Designing a minibinder for a nucleic acid-binding protein

An arginine on one of the target's strands marks this site, meeting both an aspartate and a phenylalanine of the starting binder. The target is a nucleic acid-binding protein, and the binder is a helical miniprotein of 79 residues. All structures and binding outcomes here are computed, and none has been measured.

Target sequence: MHASAVGLAPVAPRGSSPPVSSERGVSTLQRMARYAIDAPTLLHLVDAGLSVHPGHQLVAPRSIHSAALELLLREVRLGARSEKEALERHDRMTELKMRLLGDRVSRRTAWQIAREHDWDGLRDAEYLAIARLQADALVTVDADLAARAAGITRVATVQGLLAA

Starting binder: MEELIRLLEEIIEYLRSKGFEDVEEFEAYLEEIGDDEALDKVFGRRKIVELAEEDGNYELAEEYARELIKYIKEYFKSQ

Co-folded model of the target and the binder:
């Protein structure tokens, strides 16, 4: 009936069912979820020492690392973080596993999002396009981006990254 | 439509012949073995099919369903 209703059936036949004499063992494949994140959220995960559940995957636009470095630069210029700590933190951010994505389709989608909402920039739209095309949800600590996501992609919590 | 339904059934039937209940179970397998490029391509095409179907854009949904089954078949040929 519904394609999504059959998507996560836990009994994954070992390549067979009635014609095969041995039943495939109970599937141990856990539900995998992909989450898009933005630079403030990447910084938050590293600052708080939070570990993404190994059954989930992070995705982001390729520009996220330079955007994260810009956030750290601002904190240094405002006196909120030492230069040594900022650069060490960025190193840990680049070590965090995630898929860095972005192609012609996602950029066209970002353009369409920005045009449909009459936004004056593409930065937020790029994250929303990646979330829409390549993730189950967006996770962001940026309330403005979360508000912009309404009607474009689902927004999940940081706790969703940490739990199965 | 009729063609989209046929394509979705073909995808599921092919995957079942390889031991997977559906596309999402195949995606979980790809994640487990660390085949991130394949996961990106399978996940992304499935998302576009679902989004296009939700929007009633059956022509686009059919296009990406064909791309999805094509990619999955090529994946198993290269194994």
């Amino acid at each position: 009936m519904h394609a999504s209703a059959v998507g996560l059936a836990p009994v994954a036949p070992r390549g067979s069912s009635p014609p095969v004499s041995s039943e495939r063992g109970v599937s141990t494949l856990q539900r995998m979820a992909r989450y898009a994140i933005d630079a403030p959220t990447l910084l938050h995960l590293v600052d708080a020492g939070l570990s993404v559940h190994p059954g989930h995957q992070l995705v982001a636009p390729r520009s996220i690392h330079s955007a994260a470095l810009e956030l750290l630069l601002r904190e240094v210029r405002l006196g909120a973080r030492s230069e040594k700590e900022a650069l060490e933190r960025h190193d840990r951010m680049t070590e965090l596993k995630m898929r860095l994505l972005g192609d012609r389709v996602s950029r066209r989608t970002a353009w369409q999002i920005a045009r449909e909402h009459d936004w004056d920039g593409l930065r937020d739209a790029e994250y929303l396009a990646i979330a829409r095309l390549q993730a189950d949800a967006l996770v962001t600590v940026d309330a403005d981006l979360a508000a912009r996501a309404a009607g474009i992609t689902r927004v999940a919590t940081v706790q969703g990254l940490l739990a199965a | 439509m009729e063609e989209l339904i046929r394509l979705l059934e073909e995808i599921i039937e092919y995957l079942r012949s390889k031991g997977f209940e559906d596309v999402e179970e195949f995606e979980a397998y790809l994640e487990e073995i660390g085949d991130d490029e394949a996961l990106d391509k399978v996940f992304g095409r499935r998302k576009i099919v679902e989004l296009a179907e939700e929007d009633g854009n059956y022509e686009l949904a059919e296009e990406y369903a064909r791309e999805l089954i094509k990619y999955i078949k090529e994946y198993f040929k290269s194994q």

On binder helix 3, D40 forms salt bridges with that arginine, R34, and with target R99, while F43 lies against target M32, R34 and Q134 through D136. Binder K47 and L51 meet target L133 and R132, and helix 2 reaches the target loop holding L29 and M32. Each candidate makes substitutions in the best binder so far, called the template, and is compared with it.

E21→I scores level with the template and is not kept. The glutamate, in a binder loop, has no lasting target contact. Isoleucine reaches target G25 as the pose shifts, without evident benefit.

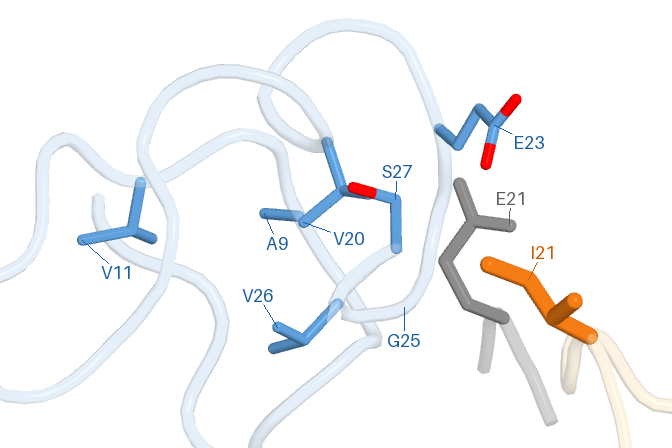
E21→I near target G25 and V26, with the old side chain gray, the new one orange and target residues blue. Dashes in these pictures mark polar contacts in a single prediction; a bond that most other predictions lack is treated as absent in the text.

E32→Q + R45→L scores above the template and replaces it. On helix 2, glutamine gives up the glutamate's contact with target L29, while position 45 on helix 3 has no stable partner before or after. Two charges disappear and the pose moves, but the contacts do not explain the gain.

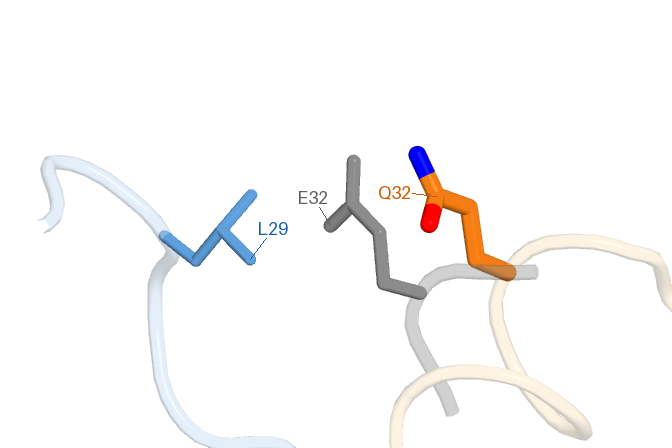
E32→Q beside target L29.

With E31→L + D36→S, the candidate scores about the same, so the template stays. Leucine on helix 2 retains target M32 and adds G55 and Q57. Serine on helix 3 rests against target R99, as aspartate does. Both substitutions may be neutral, or their effects may cancel.

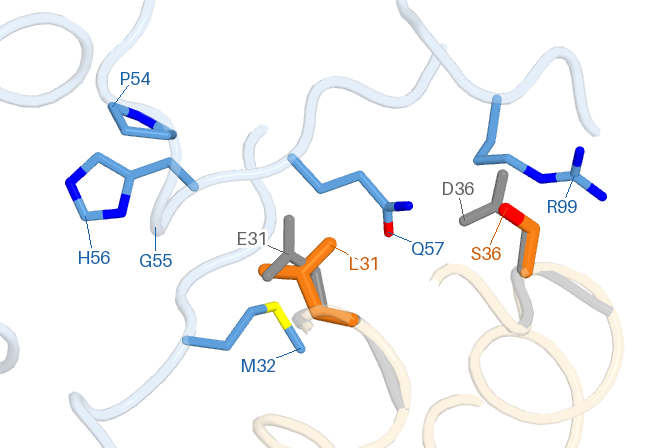
E31→L + D36→S near target M32, G55, Q57 and R99, with the old binder laid onto the new pose.

E25→R scores on a par with the template and is dropped. Reversing this charge on helix 2 takes the position from no consistent contact to merely grazing target R31.

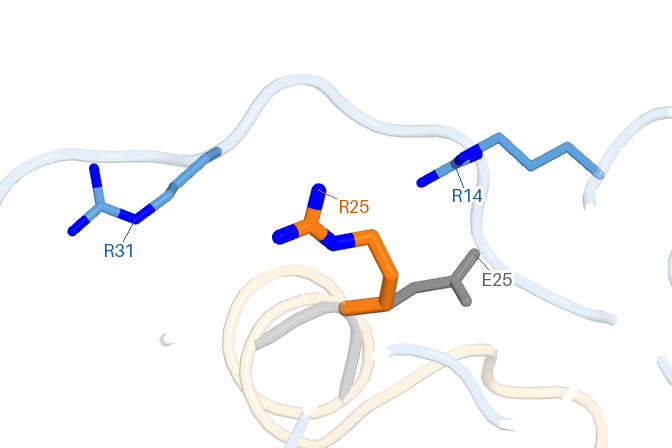
E25→R near target R14 and R31, with the old binder overlaid on the new pose.

D40→T + F43→L scores far below the template. Threonine keeps a backbone hydrogen bond with target Q134 and finds G102 and D103, but the salt bridges to R34 and R99 are gone. Leucine still meets target R34 and Q134 but loses A135. Binder E31 also leaves target M32 for hydrogen bonds with Q57 and R99. Losing the charge pairing and losing the broad ring are both plausible costs, which this pair cannot separate.

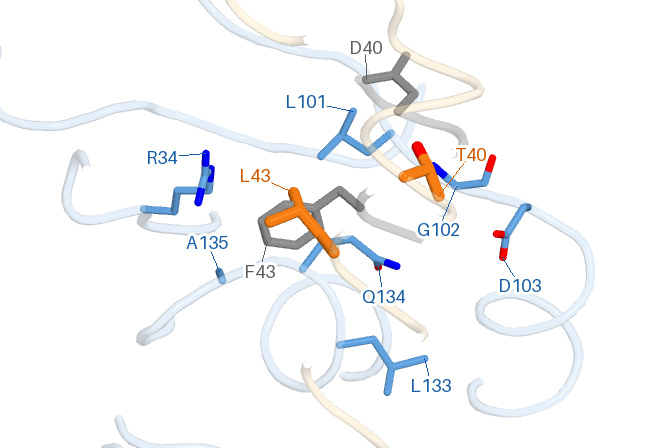
D40→T + F43→L among target R34, G102, D103, Q134 and A135.

D22→N + E25→F scores much like the template, which stands. Neither acid holds a target contact. Asparagine in the binder loop now meets target G7, phenylalanine brushes target L29, and binder E53 settles against target A3, all with no net gain.

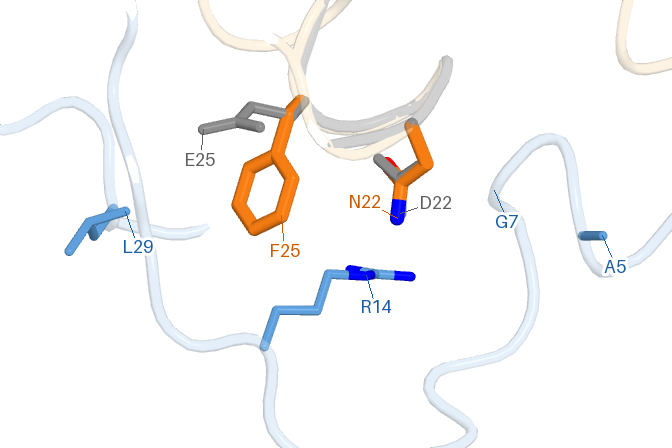
D22→N + E25→F near target G7 and L29, with the old binder laid onto the new pose.

The candidate carrying R16→K + L51→F scores far below the template. Position 16 on helix 1 has no stable target partner in either form, and position 51 on helix 3 lies against target R132 in both. The pose shifts, perhaps because the larger, rigid ring fits poorly against that target helix, though the contacts show no clear cause.

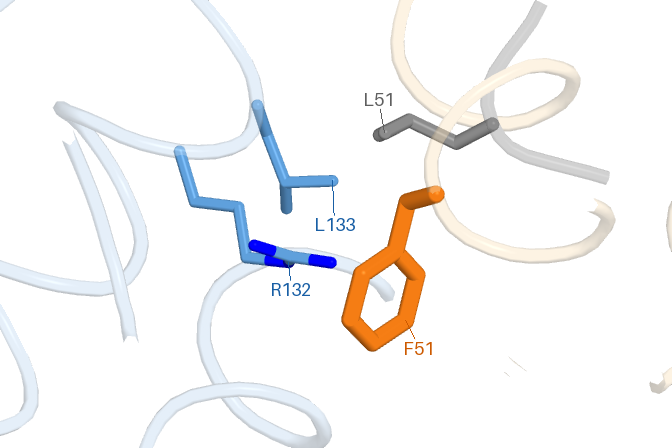
L51→F beside target R132 and L133.

K47→E + L51→P also scores far below the template, and the model cannot place this binder reliably. In the template, lysine lies along target L133 and hydrogen-bonds to the A135 backbone, while leucine covers target R132. Glutamate cannot donate that bond, and proline tends to break helices, so either could undo this stretch of the interface.

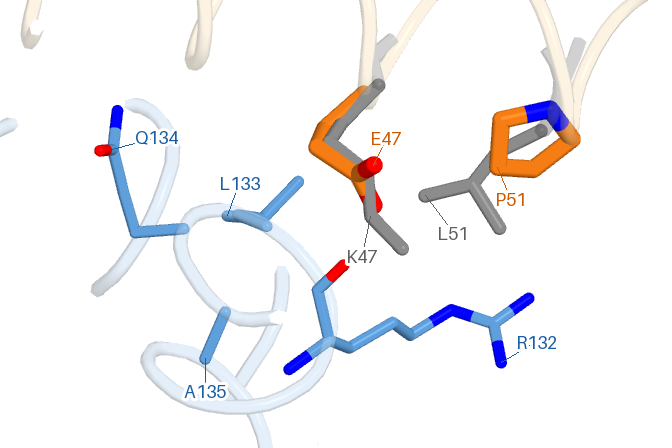
K47→E + L51→P laid onto the earlier design's pose, near target R132, L133 and A135.

R16→K + F43→Y scores level with the template and is not adopted. Tyrosine preserves the ring's contacts with target R34, Q134 and A135, and adds M32 and hydrogen bonds to D136, without a net advantage. Binder K16 again has no partner. Its tolerance here suggests that L51→F is the likelier cause of their earlier joint loss.

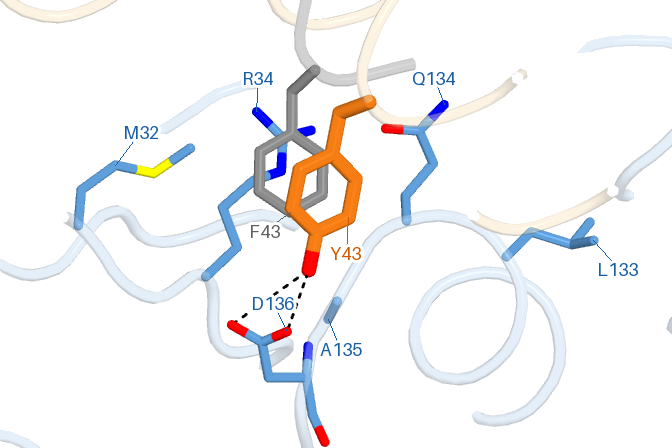
F43→Y among target M32, R34, Q134, A135 and D136.

For E21→H, the score is essentially unchanged, and so the template remains. Histidine leans on target R14, where glutamate has no regular partner. As with isoleucine, a new contact from this loop seems to count for little.

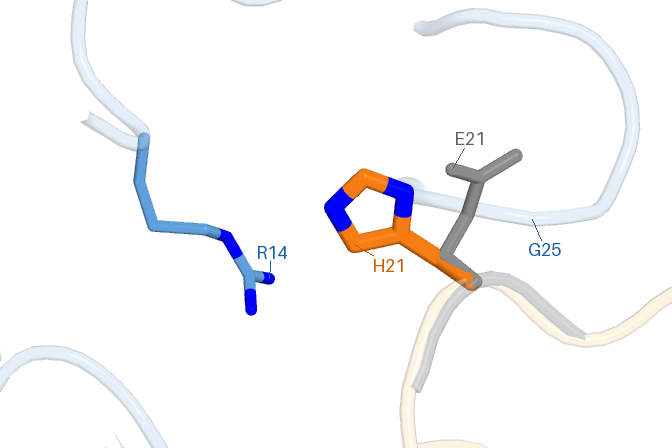
E21→H near target R14 and G25, with the old binder overlaid on the new pose.

E24→M + I48→V scores below the template. On helix 2, methionine trades a salt bridge with target R31 for nonpolar contact with L8 and P10. On helix 3, isoleucine skims target V105 and L133, whereas the shorter valine skims only L133. The lost ion pair, the reduced bulk or both may be responsible.

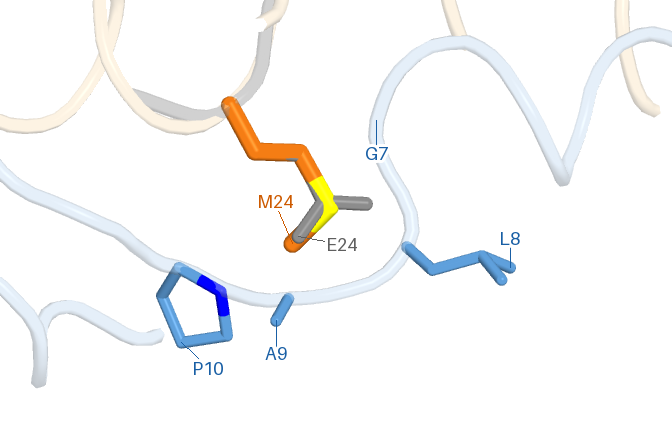
E24→M near target L8 and P10, with the old binder laid onto the new pose.

D22→F + I48→T likewise scores below the template. Neither residue at loop position 22 engages the target steadily, and threonine loses isoleucine's light touch on target V105 and L133. A smaller, polar side chain may suit that nonpolar patch poorly, though an unpartnered phenylalanine could carry its own cost.

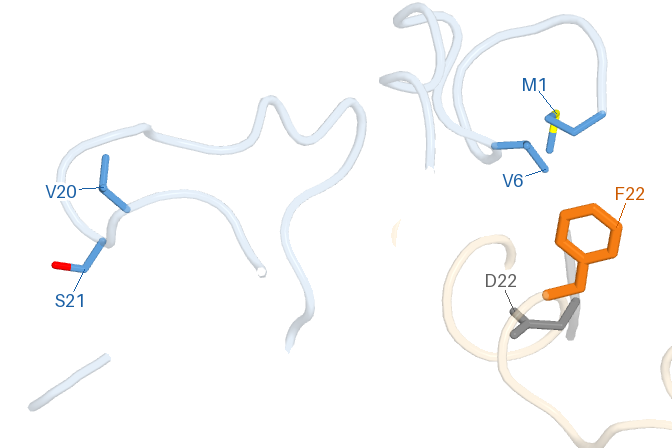
D22→F with target M1, V6, V20 and S21.

D36→A + I48→V scores far below the template. Alanine still rests on target R99 but offers the arginine no charge or polar group, and valine again falls short of target V105. Every candidate that shrinks I48 has lost ground, always alongside another substitution. The steeper fall here hints that polarity at 36 matters too, which fits the earlier tolerance of serine.

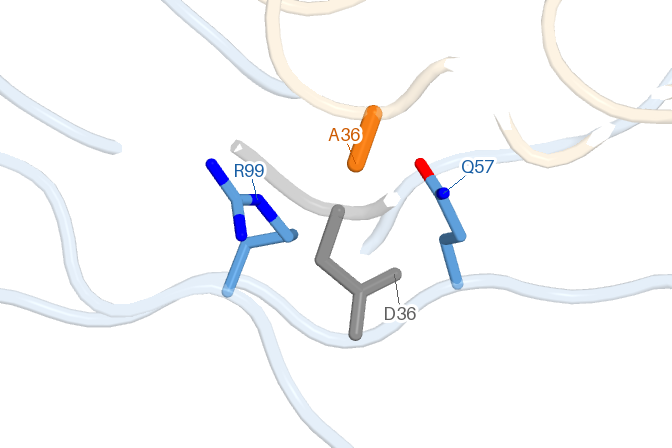
D36→A beside target Q57 and R99.

E31→D + G44→Q scores above the template, and both substitutions carry forward. Aspartate keeps glutamate's contact with target M32. On helix 3, glycine only grazes target L133 and Q134, whereas glutamine reaches out to hydrogen-bond with D103 in a target loop. That bond and glutamine's greater helix preference could explain the gain, but neither substitution is tested alone.

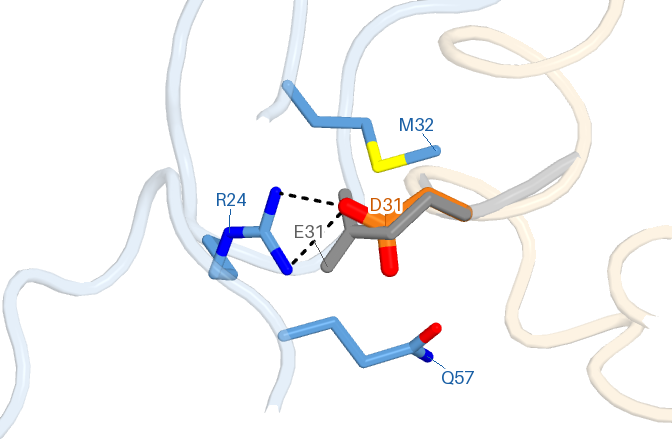
E31→D near target R24, M32 and Q57, with the old binder overlaid on the new pose.

D31→F scores above this new template and takes its place. Aspartate meets only target M32, while phenylalanine spans M32, G55 and Q57. As the pose adjusts, binder F43 gains target D136 and binder L39 leaves M32. The ring probably covers this uncharged patch better than a short acid does. Leucine reaches the same residues without a gain when paired with D36→S, so ring shape or the accompanying substitutions may matter.

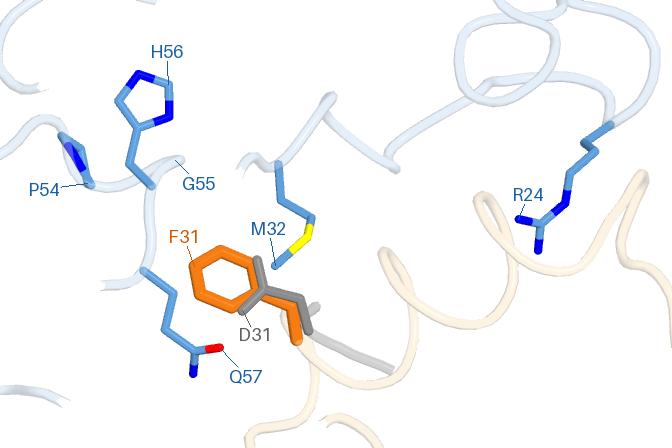
D31→F among target M32, G55 and Q57.

Q32→E + E53→Y scores about even with the template and is set aside. Binder Q32 by now touches target L29, a contact that glutamate loses. On helix 3, tyrosine exchanges faint contact with target H2 and A3 for firmer packing against A5 and V6. Restoring the original charge at 32 carries no evident penalty in this pairing.

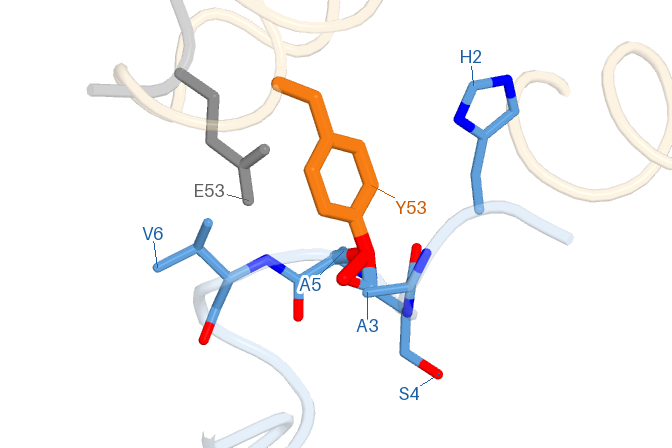
E53→Y near target H2, A3, A5 and V6.

Q32→A scores level too, and glutamine stays. Alanine lets go of target L29, while binder L39 returns to target M32. The glutamine side chain therefore appears dispensable in this template.

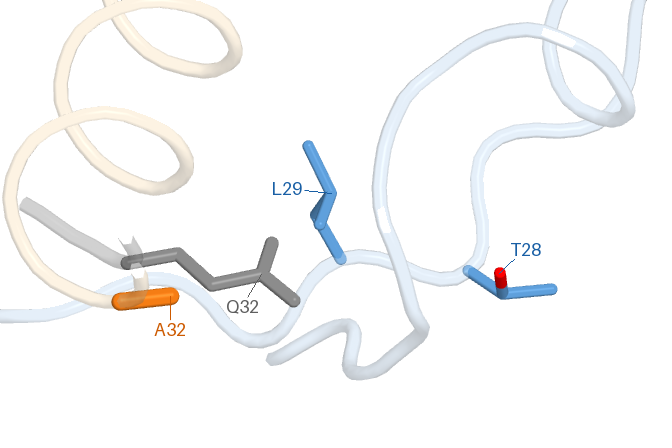
Q32→A beside target T28 and L29.

E3→K + E25→D scores neither clearly above nor below the template and is not kept. Position 3 on helix 1 has no regular target contact with either charge. At 25, aspartate swaps packing against target L29 for a salt bridge with R24, apparently an even trade.

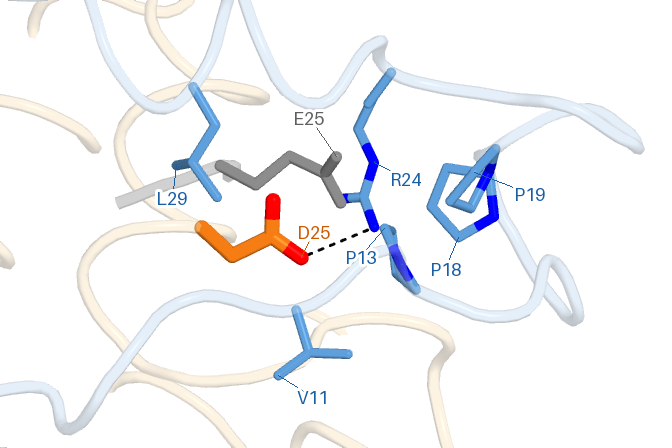
E25→D near target R24 and L29.

The best design overall carries E31→F + E32→Q + G44→Q + R45→L. It scores far above the starting binder, and its interface is predicted with confidence.

Final binder: MEELIRLLEEIIEYLRSKGFEDVEEFEAYLFQIGDDEALDKVFQLRKIVELAEEDGNYELAEEYARELIKYIKEYFKSQ

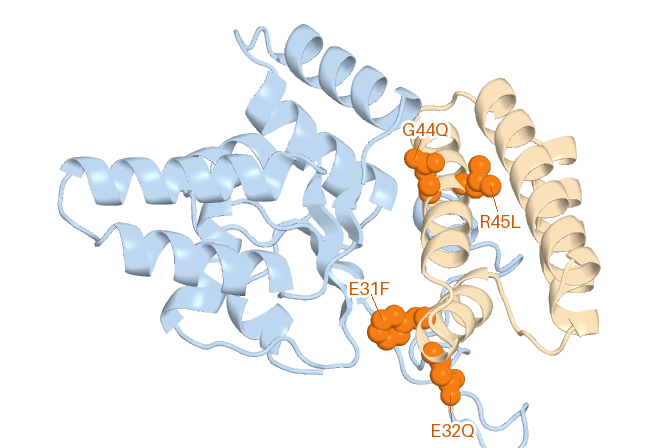
The whole final complex, with the target pale blue, the binder pale orange and side chains that differ from the start as orange spheres.

The predictions favor a binder anchored by helix 3, with an acid at 40 for target R34 and R99, an aromatic ring at 43 against R34, Q134 and A135, and a polar residue at 36 beside R99. They also favor glutamine at 44 reaching target D103, and K47, I48 and L51 along the target's R132 and L133. Most of these preferences are inferred from paired substitutions. The one isolated gain is on helix 2, where phenylalanine at 31 covers target M32, G55 and Q57. Binder E24 also appears worth keeping opposite target R31.

By the same predictions, a design should avoid removing the acid at 40 together with the ring at 43, shrinking I48, placing alanine at 36, reversing the charge at 47, or putting phenylalanine or proline at 51. New contacts from binder positions 21, 22, 25 and 53 bring no predicted gain in binding.